# An antibody interface on ribosome-binding factor A

Ribosome-binding factor A is a bacterial protein that helps the small ribosomal subunit mature, and this version comes from Mycoplasmatota. The site combines two helical stretches with a neighboring loop, offering several basic side chains, a few acidic ones and some hydrophobic surface.

Target sequence: MYNIVMNQISLRKKENQVQHLVASILMHDITNVNIQEPVVMDVKLSSDLSYLKVFVTLSGNEQKGIIALNNSALYVRKILAKSLDWRKVPEVKFYLDEVTENGSRIDQILREIQNQK

Starting antibody Fv: VH: EVQLQESGPSLVKPSQTLSLTCSVTGDSIRSDAWSWIRKFPGNKLEYMGYINSSRYTEYHPSLKSRISITRDTSKNQYYLQLNSVTTEDTATYYCARHKLDYWGQGTSVTVSS VL: DIVLTQSPATLSVTPGDSVSLSCRASQSVDDYLHWYQQKSHESPRLLIKYASELMSGIPSRFSGSGSGTDFTLSINSVETEDFGMYFCQQSDDLPYTFGGGTKLEIK

Modelled complex:
């Protein structure tokens, strides 16, 4: 049994690879009506490959949408298992990306300031 | 036992499209990922790309503009299409399960006028 | 692209000899280095995954070692069925790449 402790360069390569793959799965294979326009913003992969955090935005229905995404996590993991040639296939969990939500609010505030004239 | 078999033309003219079929037996292609690899004269192997169960494809960057990998689960087959071939595309072409643990026999393709 | 350099290009041996085949990567691939055998008129056969994990059905005389950039395939007491081409392949980064091969031939 092998312990994998990846350096940061190799971990970043795998994060980039899996981010593209997950983005494609969400675009083409996820048909649940509660999941509205999912976009993968970032991923974090644990250095032992056991856990993958996927940060997404949803255009609406965020609380039901993130629950529905996580109910699909085993399905996503099954596709990853066949597509990745990795030593381990990580467990997947989806999270709402707080940074993008805050950025959209900032843009709205800036537009409101501009319109005060 | 999973078995793969390539089929298609052995001779293709330059500028034409090379089309190959991989027929898979012993398992369904639906839930797995499937690759194409080629071996040039002189024993140089090149990984060309794959298609997975969600129809996601990944291609070698040098081939991206002219390669297409597709599948038909009702026939249990997947396909390689390589457009605008040149004599440099002369090779033995292999289909394989994506983890490269099962390979077809290979099919020799010559690109010549 | 990660370049894998195999040496020697040809290795001539007598059955019963023990041999080592080298594969060097142009940058670290950790242990994402795999070994294949290809005999005349056959397709490649996966021998070793992840530098050292022997595939089911492969004789125990085959072994692999190394990590990072330097990898070795060892055959303890070569048998007549072992003659052929040996390739290394990395799956650490896209595109996946293969080495140029080592031909193991009878002396």
């Amino acid at each position: 049994m092998y312990n994998i402790v990846m350096n940061q360069i190799s971990l970043r390569k795998k994060e980039n690879q899996v981010q593209h793959l997950v983005a494609s799965i969400l675009m083409h294979d996820i048909t649940n009506v509660n999941i509205q326009e999912p976009v993968v913003m970032d991923v974090k992969l644990s250095s032992d490959l056991s856990y993958l955090k996927v940060f997404v935005t949803l255009s609406g229905n965020e609380q039901k949408g993130i629950i529905a995404l996580n109910n699909s996590a085993l399905y996503v993991r099954k596709i990853l298992a066949k597509s990745l040639d990795w030593r381990k296939v990580p467990e997947v969990k989806f999270y709402l990306d707080e940074v993008t939500e805050n950025g959209s609010r900032i843009d709205q505030i800036l537009r409101e300031i501009q319109n005060q004239k | 036992e999973v078995q793969l078999q390539e089929s298609g033309p052995s001779l293709v003219k330059p500028s034409q499209t090379l089309s190959l079929t991989c027929s898979v037996t012993g398992d369904s292609i639906r839930s797995d990922a499937w690759s194409w690899i080629r071996k040039f004269p002189g024993n140089k192997l090149e990984y060309m790309g794959y298609i997975n169960s969600s129809r996601y494809t990944e291609y070698h960057p040098s081939l991206k503009s002219r390669i297409s990998i597709t599948r038909d689960t009702s026939k249990n087959q997947y396909y390689l299409q390589l457009n605008s071939v040149t004599t440099e595309d002369t090779a033995t072409y292999y289909c394989a399960r994506h983890k490269l643990d099962y390979w077809g026999q290979g099919t020799s393709v010559t690109v010549s006028s | 692209d990660i370049v894998l350099t195999q040496s020697p290009a040809t290795l001539s041996v007598t059955p019963g000899d023990s041999v080592s085949l080298s594969c060097r990567a142009s940058q670290s691939v950790d242990d994402y280095l795999h070994w294949y055998q290809q005999k005349s008129h056959e397709s490649p056969r996966l021998l070793i995954k992840y530098a050292s994990e022997l595939m089911s059905g492969i004789p125990s005389r085959f072994s692999g070692s190394g990590s990072g950039t330097d990898f070795t395939l060892s055959i303890n007491s070569v048998e007549t069925e072992d003659f052929g081409m040996y390739f290394c392949q990395q799956s650490d980064d896209l595109p996946y790449t293969f080495g140029g091969g080592t031909k193991l031939e009878i002396k």

H: and L: mark the antibody's heavy and light chains, and unprefixed residues belong to the target. Numbering is sequential along each chain, rather than following an antibody scheme. All structures and outcomes here come from computation, not experiment. Each trial is compared with the current lead, the best design so far.

## CDR-H2 and the helices

Q: What does H:Ser53Ile do to the starting design?

A: Computed binding goes down. Serine only grazes Ile79, whereas isoleucine packs against Ile79 and Lys82. The added contact does not explain the loss, though a rigid, branched side chain may fit awkwardly here.

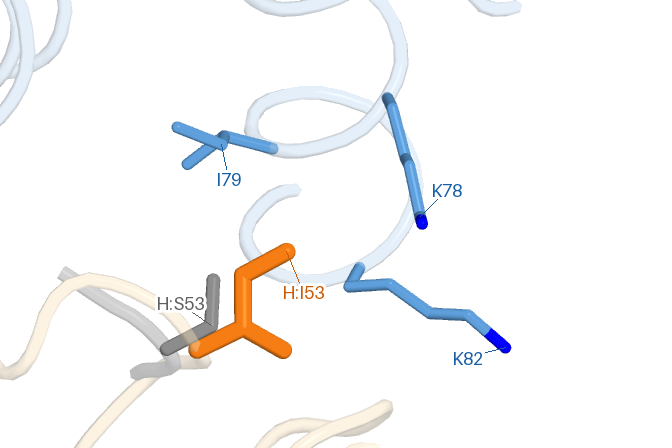
H:Ser53Ile beside Lys78, Ile79 and Lys82, with the old side chain in gray, the new one in orange and target residues in blue. Only one of the repeated predictions is pictured each time, with dashes for its possible hydrogen bonds; the text follows the consensus of the predictions, so the two can differ.

Q: How does H:Tyr56Met fare?

A: It scores below the current lead. Methionine keeps tyrosine's contacts with Leu21 and Ser24 and adds His20, while L:Asp92 loses a hydrogen bond to Ser10. A flat ring may cover this helix better than a flexible chain.

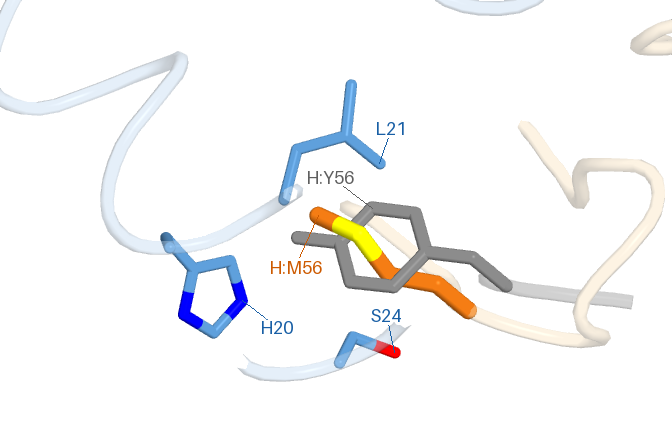
H:Tyr56Met with His20, Leu21 and Ser24.

## CDR-L3 and the heavy-chain loops

Q: What happens with L:Leu94Phe?

A: The mutation is predicted to be deleterious. Leucine rests against Gln17, but phenylalanine finds no stable contact, perhaps because its ring is too bulky for the space.

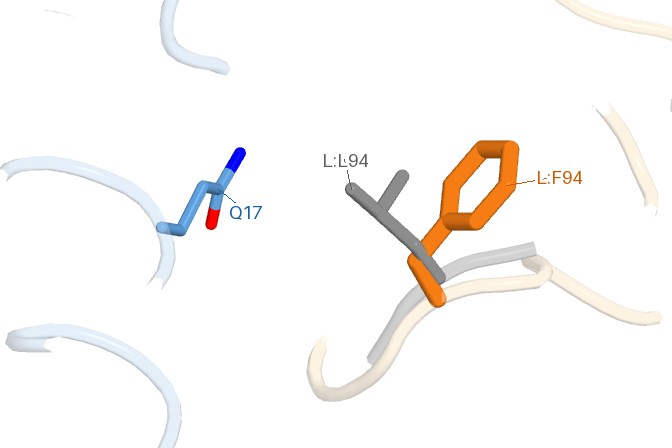
L:Leu94Phe near Gln17.

Q: What about H:Arg55Asn together with L:Tyr96Lys?

A: The modelled interface improves, and both mutations enter the current lead. Neither residue at H:55 holds a steady target contact. At L:96, tyrosine only brushes Asp85, while lysine packs against it and forms a salt bridge.

Elsewhere, H:Lys99 gains a hydrogen bond to the Leu84 backbone, and Asp85 loses its salt bridge with L:Lys49 and a hydrogen bond with L:Tyr50. The new charge pair is a plausible cause of the gain, but neither mutation is tested alone.

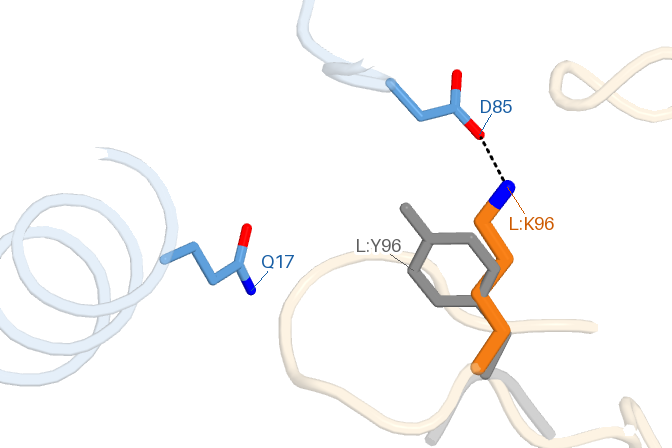
L:Tyr96Lys with Gln17 and Asp85.

Q: Does L:Asp92Asn make a difference?

A: It is predicted to be neutral and is not kept. Aspartate forms a salt bridge with Lys14, a hydrogen bond to Ser10 and backbone hydrogen bonds to Lys14 and Gln17. Asparagine merely skims Ser10 and Lys14, suggesting that those bonds add little overall.

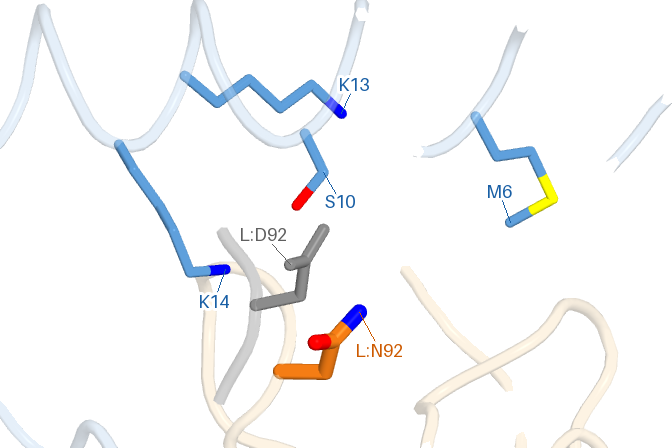
L:Asp92Asn with Ser10, Lys13 and Lys14.

Q: What comes of pairing H:Tyr56Thr with H:Lys99Leu?

A: Computed binding drops sharply. Threonine still packs on Leu21 and Ser24, and adds a hydrogen bond to Ser24. Leucine gives up lysine's hydrogen bonds to the Ala81 and Leu84 backbone and sits against Asp85 instead. Losing either the ring or the amine that serves those carbonyls could be costly, and the pair cannot tell us which matters more.

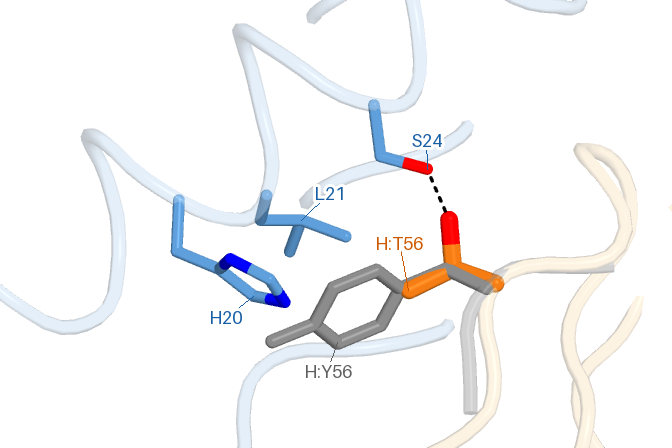
H:Tyr56Thr with His20, Leu21 and Ser24.

Q: How does L:Leu94Asn compare?

A: It scores about level with the current lead, which stays in place. Leucine's packing on Gln17 shrinks to a glancing touch with asparagine. That packing therefore seems dispensable, and phenylalanine's penalty more likely reflects its size.

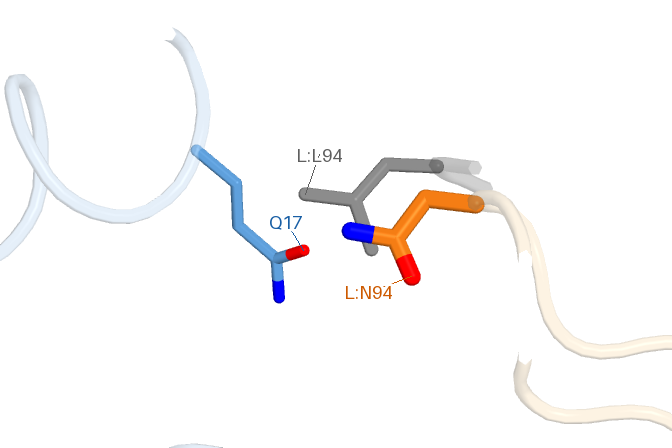
L:Leu94Asn near Gln17.

Q: What is the effect of H:Tyr50Val?

A: The calculation strongly disfavors it. Tyrosine has only slight contact with Leu21 and Ser83, and valine has no steady contact at all. H:His98 gains a hydrogen bond to the Lys82 backbone, but the H:Asp32–Lys82 salt bridge, the H:Lys99–Leu84 hydrogen bond and L:Ser91's packing on Asp85 all disappear. Such scattered changes suggest that the ring supports the surrounding loops.

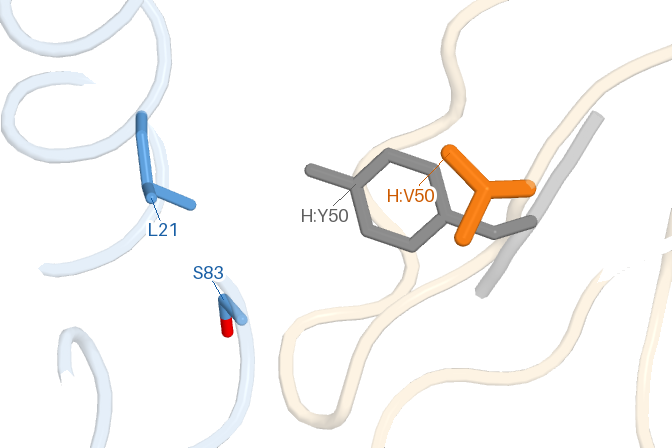
H:Tyr50Val with Leu21 and Ser83.

Q: Where does L:Asp92Ser land?

A: Computed binding is essentially unchanged, so the current lead stands. Serine retains none of aspartate's bonds to Ser10, Lys14 and Gln17, and L:Tyr50 loses a hydrogen bond to the Arg87 backbone. Water may readily replace the polar contacts at L:92.

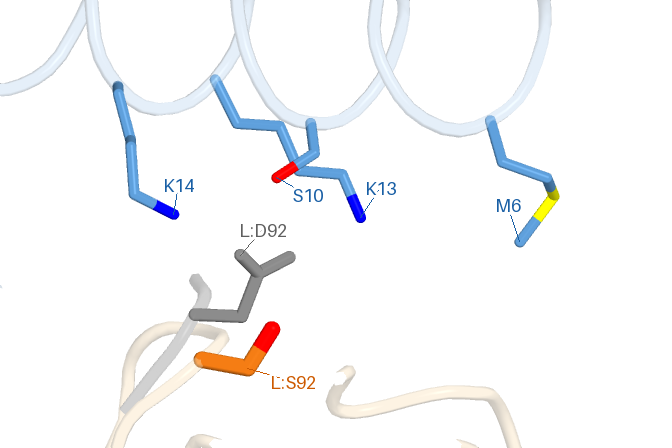
L:Asp92Ser with Ser10, Lys13 and Lys14.

Q: What follows from H:Ala33Gly?

A: The modelled interface deteriorates badly. Alanine lightly touches Lys82 and Ser83, and glycine only Lys82. H:Ser54 gains a hydrogen bond to Asp29, and H:His98 gains bonds to the Lys82 and Leu84 backbone. Meanwhile, H:Lys99 loses its bond to Leu84, and L:Ser91 its packing on Asp85. These exchanges hardly explain so large a drop, but removing the methyl may leave a gap or loosen CDR-H1.

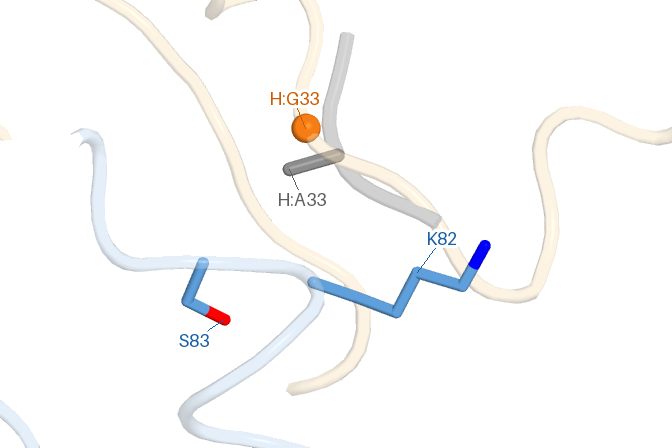
H:Ala33Gly with Lys82 and Ser83.

Q: How does L:Leu94Phe behave now that H:Asn55 and L:Lys96 are present?

A: It again scores below the current lead. As before, the ring loses leucine's contact with Gln17 and makes no lasting replacement, consistent with a poor fit.

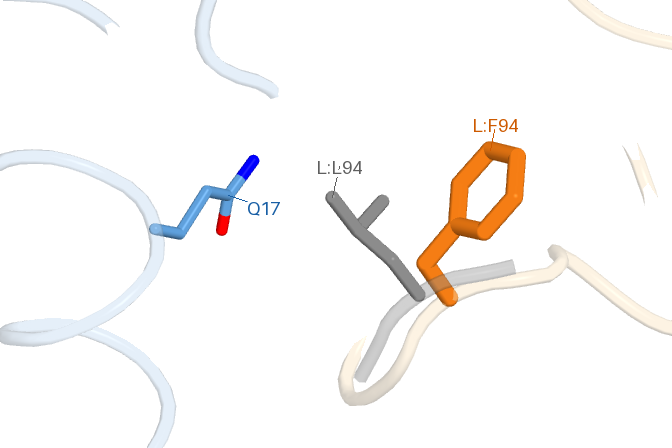
L:Leu94Phe beside Gln17.

Q: What does H:Tyr50Gln do?

A: It is predicted to be highly deleterious. Tyrosine lies just within reach of Leu21 and Ser83, but the glutamine model is too uncertain for its contacts to be read. Together with the valine result, this hints at a structural role for the ring.

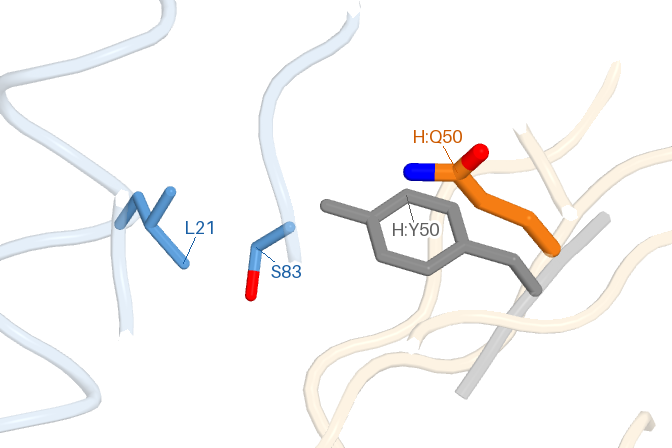
H:Tyr50Gln with Leu21 and Ser83.

## Around Ile79, Lys14 and Asp85

Q: How does H:Ser53Gln turn out?

A: Computed binding goes up, and the mutation joins the current lead. Serine grazes Asp29 and Ile79, whereas glutamine packs on Ile79 and Lys82 and hydrogen-bonds to the Lys78 backbone. H:Ala33 also settles against Lys82, while L:Tyr50 loses a hydrogen bond to the Arg87 backbone. Isoleucine reached the same two side chains in the starting design, so glutamine's advantage probably lies in its flexibility and polar tip.

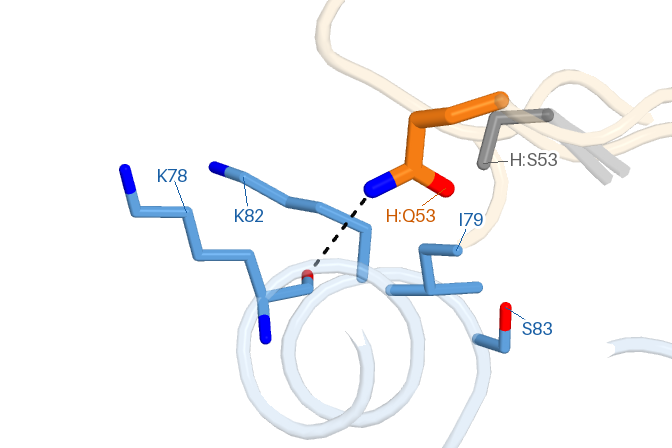
H:Ser53Gln with Lys78, Ile79, Lys82 and Ser83.

Q: Does L:Asp92Tyr change the picture?

A: The calculation shows no clear preference, and aspartate stays. In the current lead it forms salt bridges with Lys13 and Lys14, which tyrosine trades for a hydrogen bond to Ser10. Neither charge nor size appears critical here.

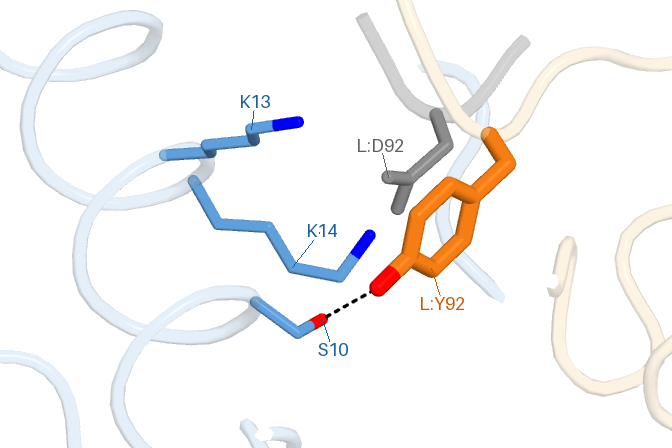
L:Asp92Tyr with Ser10, Lys13 and Lys14.

Q: What about H:Ser54Ile?

A: It is predicted to be neutral and is not carried forward. Serine lies against Asp29, and isoleucine extends that contact to Ile25 and Ile79. The extra hydrophobic packing may be offset by shielding an acid from water.

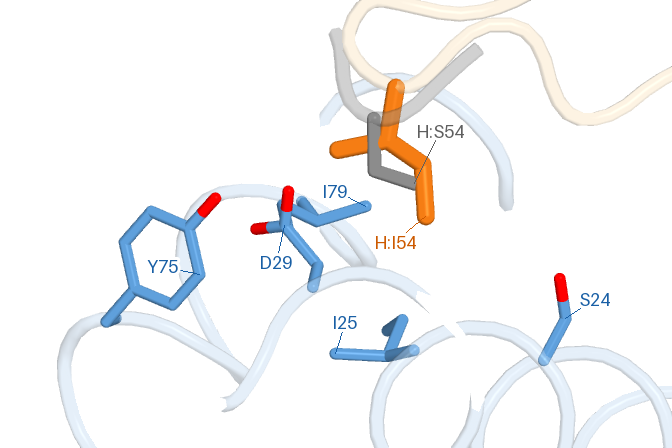
H:Ser54Ile with Ile25, Asp29 and Ile79.

Q: What is the result of L:Ser91Val?

A: The calculation favors it, and it becomes part of the current lead. Both serine and valine pack on Asp85. With valine, L:Lys96 also packs on Asp85, and L:Tyr50 gains a backbone hydrogen bond with Arg87. The slightly larger side chain may steady its neighbors around the target loop.

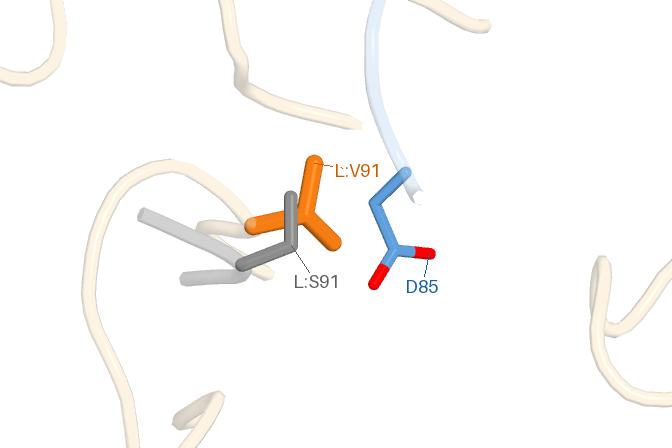
L:Ser91Val beside Asp85.

## What the target wants

The best design carries H:Ser53Gln, H:Arg55Asn, L:Ser91Val and L:Tyr96Lys. Its computed binding is far above that of the start, and its interface is modelled with confidence.

Final sequences: VH: EVQLQESGPSLVKPSQTLSLTCSVTGDSIRSDAWSWIRKFPGNKLEYMGYINQSNYTEYHPSLKSRISITRDTSKNQYYLQLNSVTTEDTATYYCARHKLDYWGQGTSVTVSS VL: DIVLTQSPATLSVTPGDSVSLSCRASQSVDDYLHWYQQKSHESPRLLIKYASELMSGIPSRFSGSGSGTDFTLSINSVETEDFGMYFCQQVDDLPKTFGGGTKLEIK

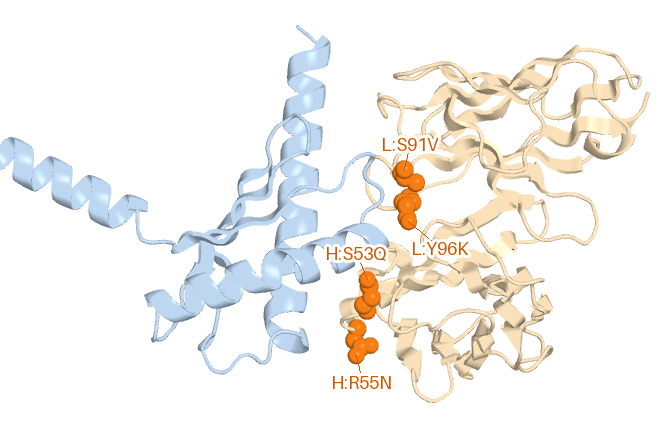
The final complex, with the target in pale blue, the binder in pale orange and side chains that differ from the start as orange spheres.

The predictions favor a close fit along the stretch from Ile79 to Arg87. At H:53 they prefer a flexible, polar glutamine against Ile79 and Lys82, although its bond to Lys78 is absent from the final model. Beside Asp85, they favor valine at L:91 and lysine at L:96, the latter tested only with H:Asn55. H:Lys99 supplies hydrogen bonds to the target backbone and is changed only as part of a pair.

Other modelled contacts in this stretch go untested. H:Asp32 and L:Asp31 pair with Lys82 and Arg87, H:Asn52 and H:His98 hold Ser83, and L:Tyr32 and L:Tyr50 pack on Trp86.

The calculations also favor keeping H:Tyr50 and H:Ala33, despite their modest contacts, and the H:Tyr56 ring over Leu21 and Ser24. They argue against isoleucine at H:53 and phenylalanine at L:94. L:92 accepts every replacement tried, and extra hydrophobic contact at H:54 brings no predicted gain.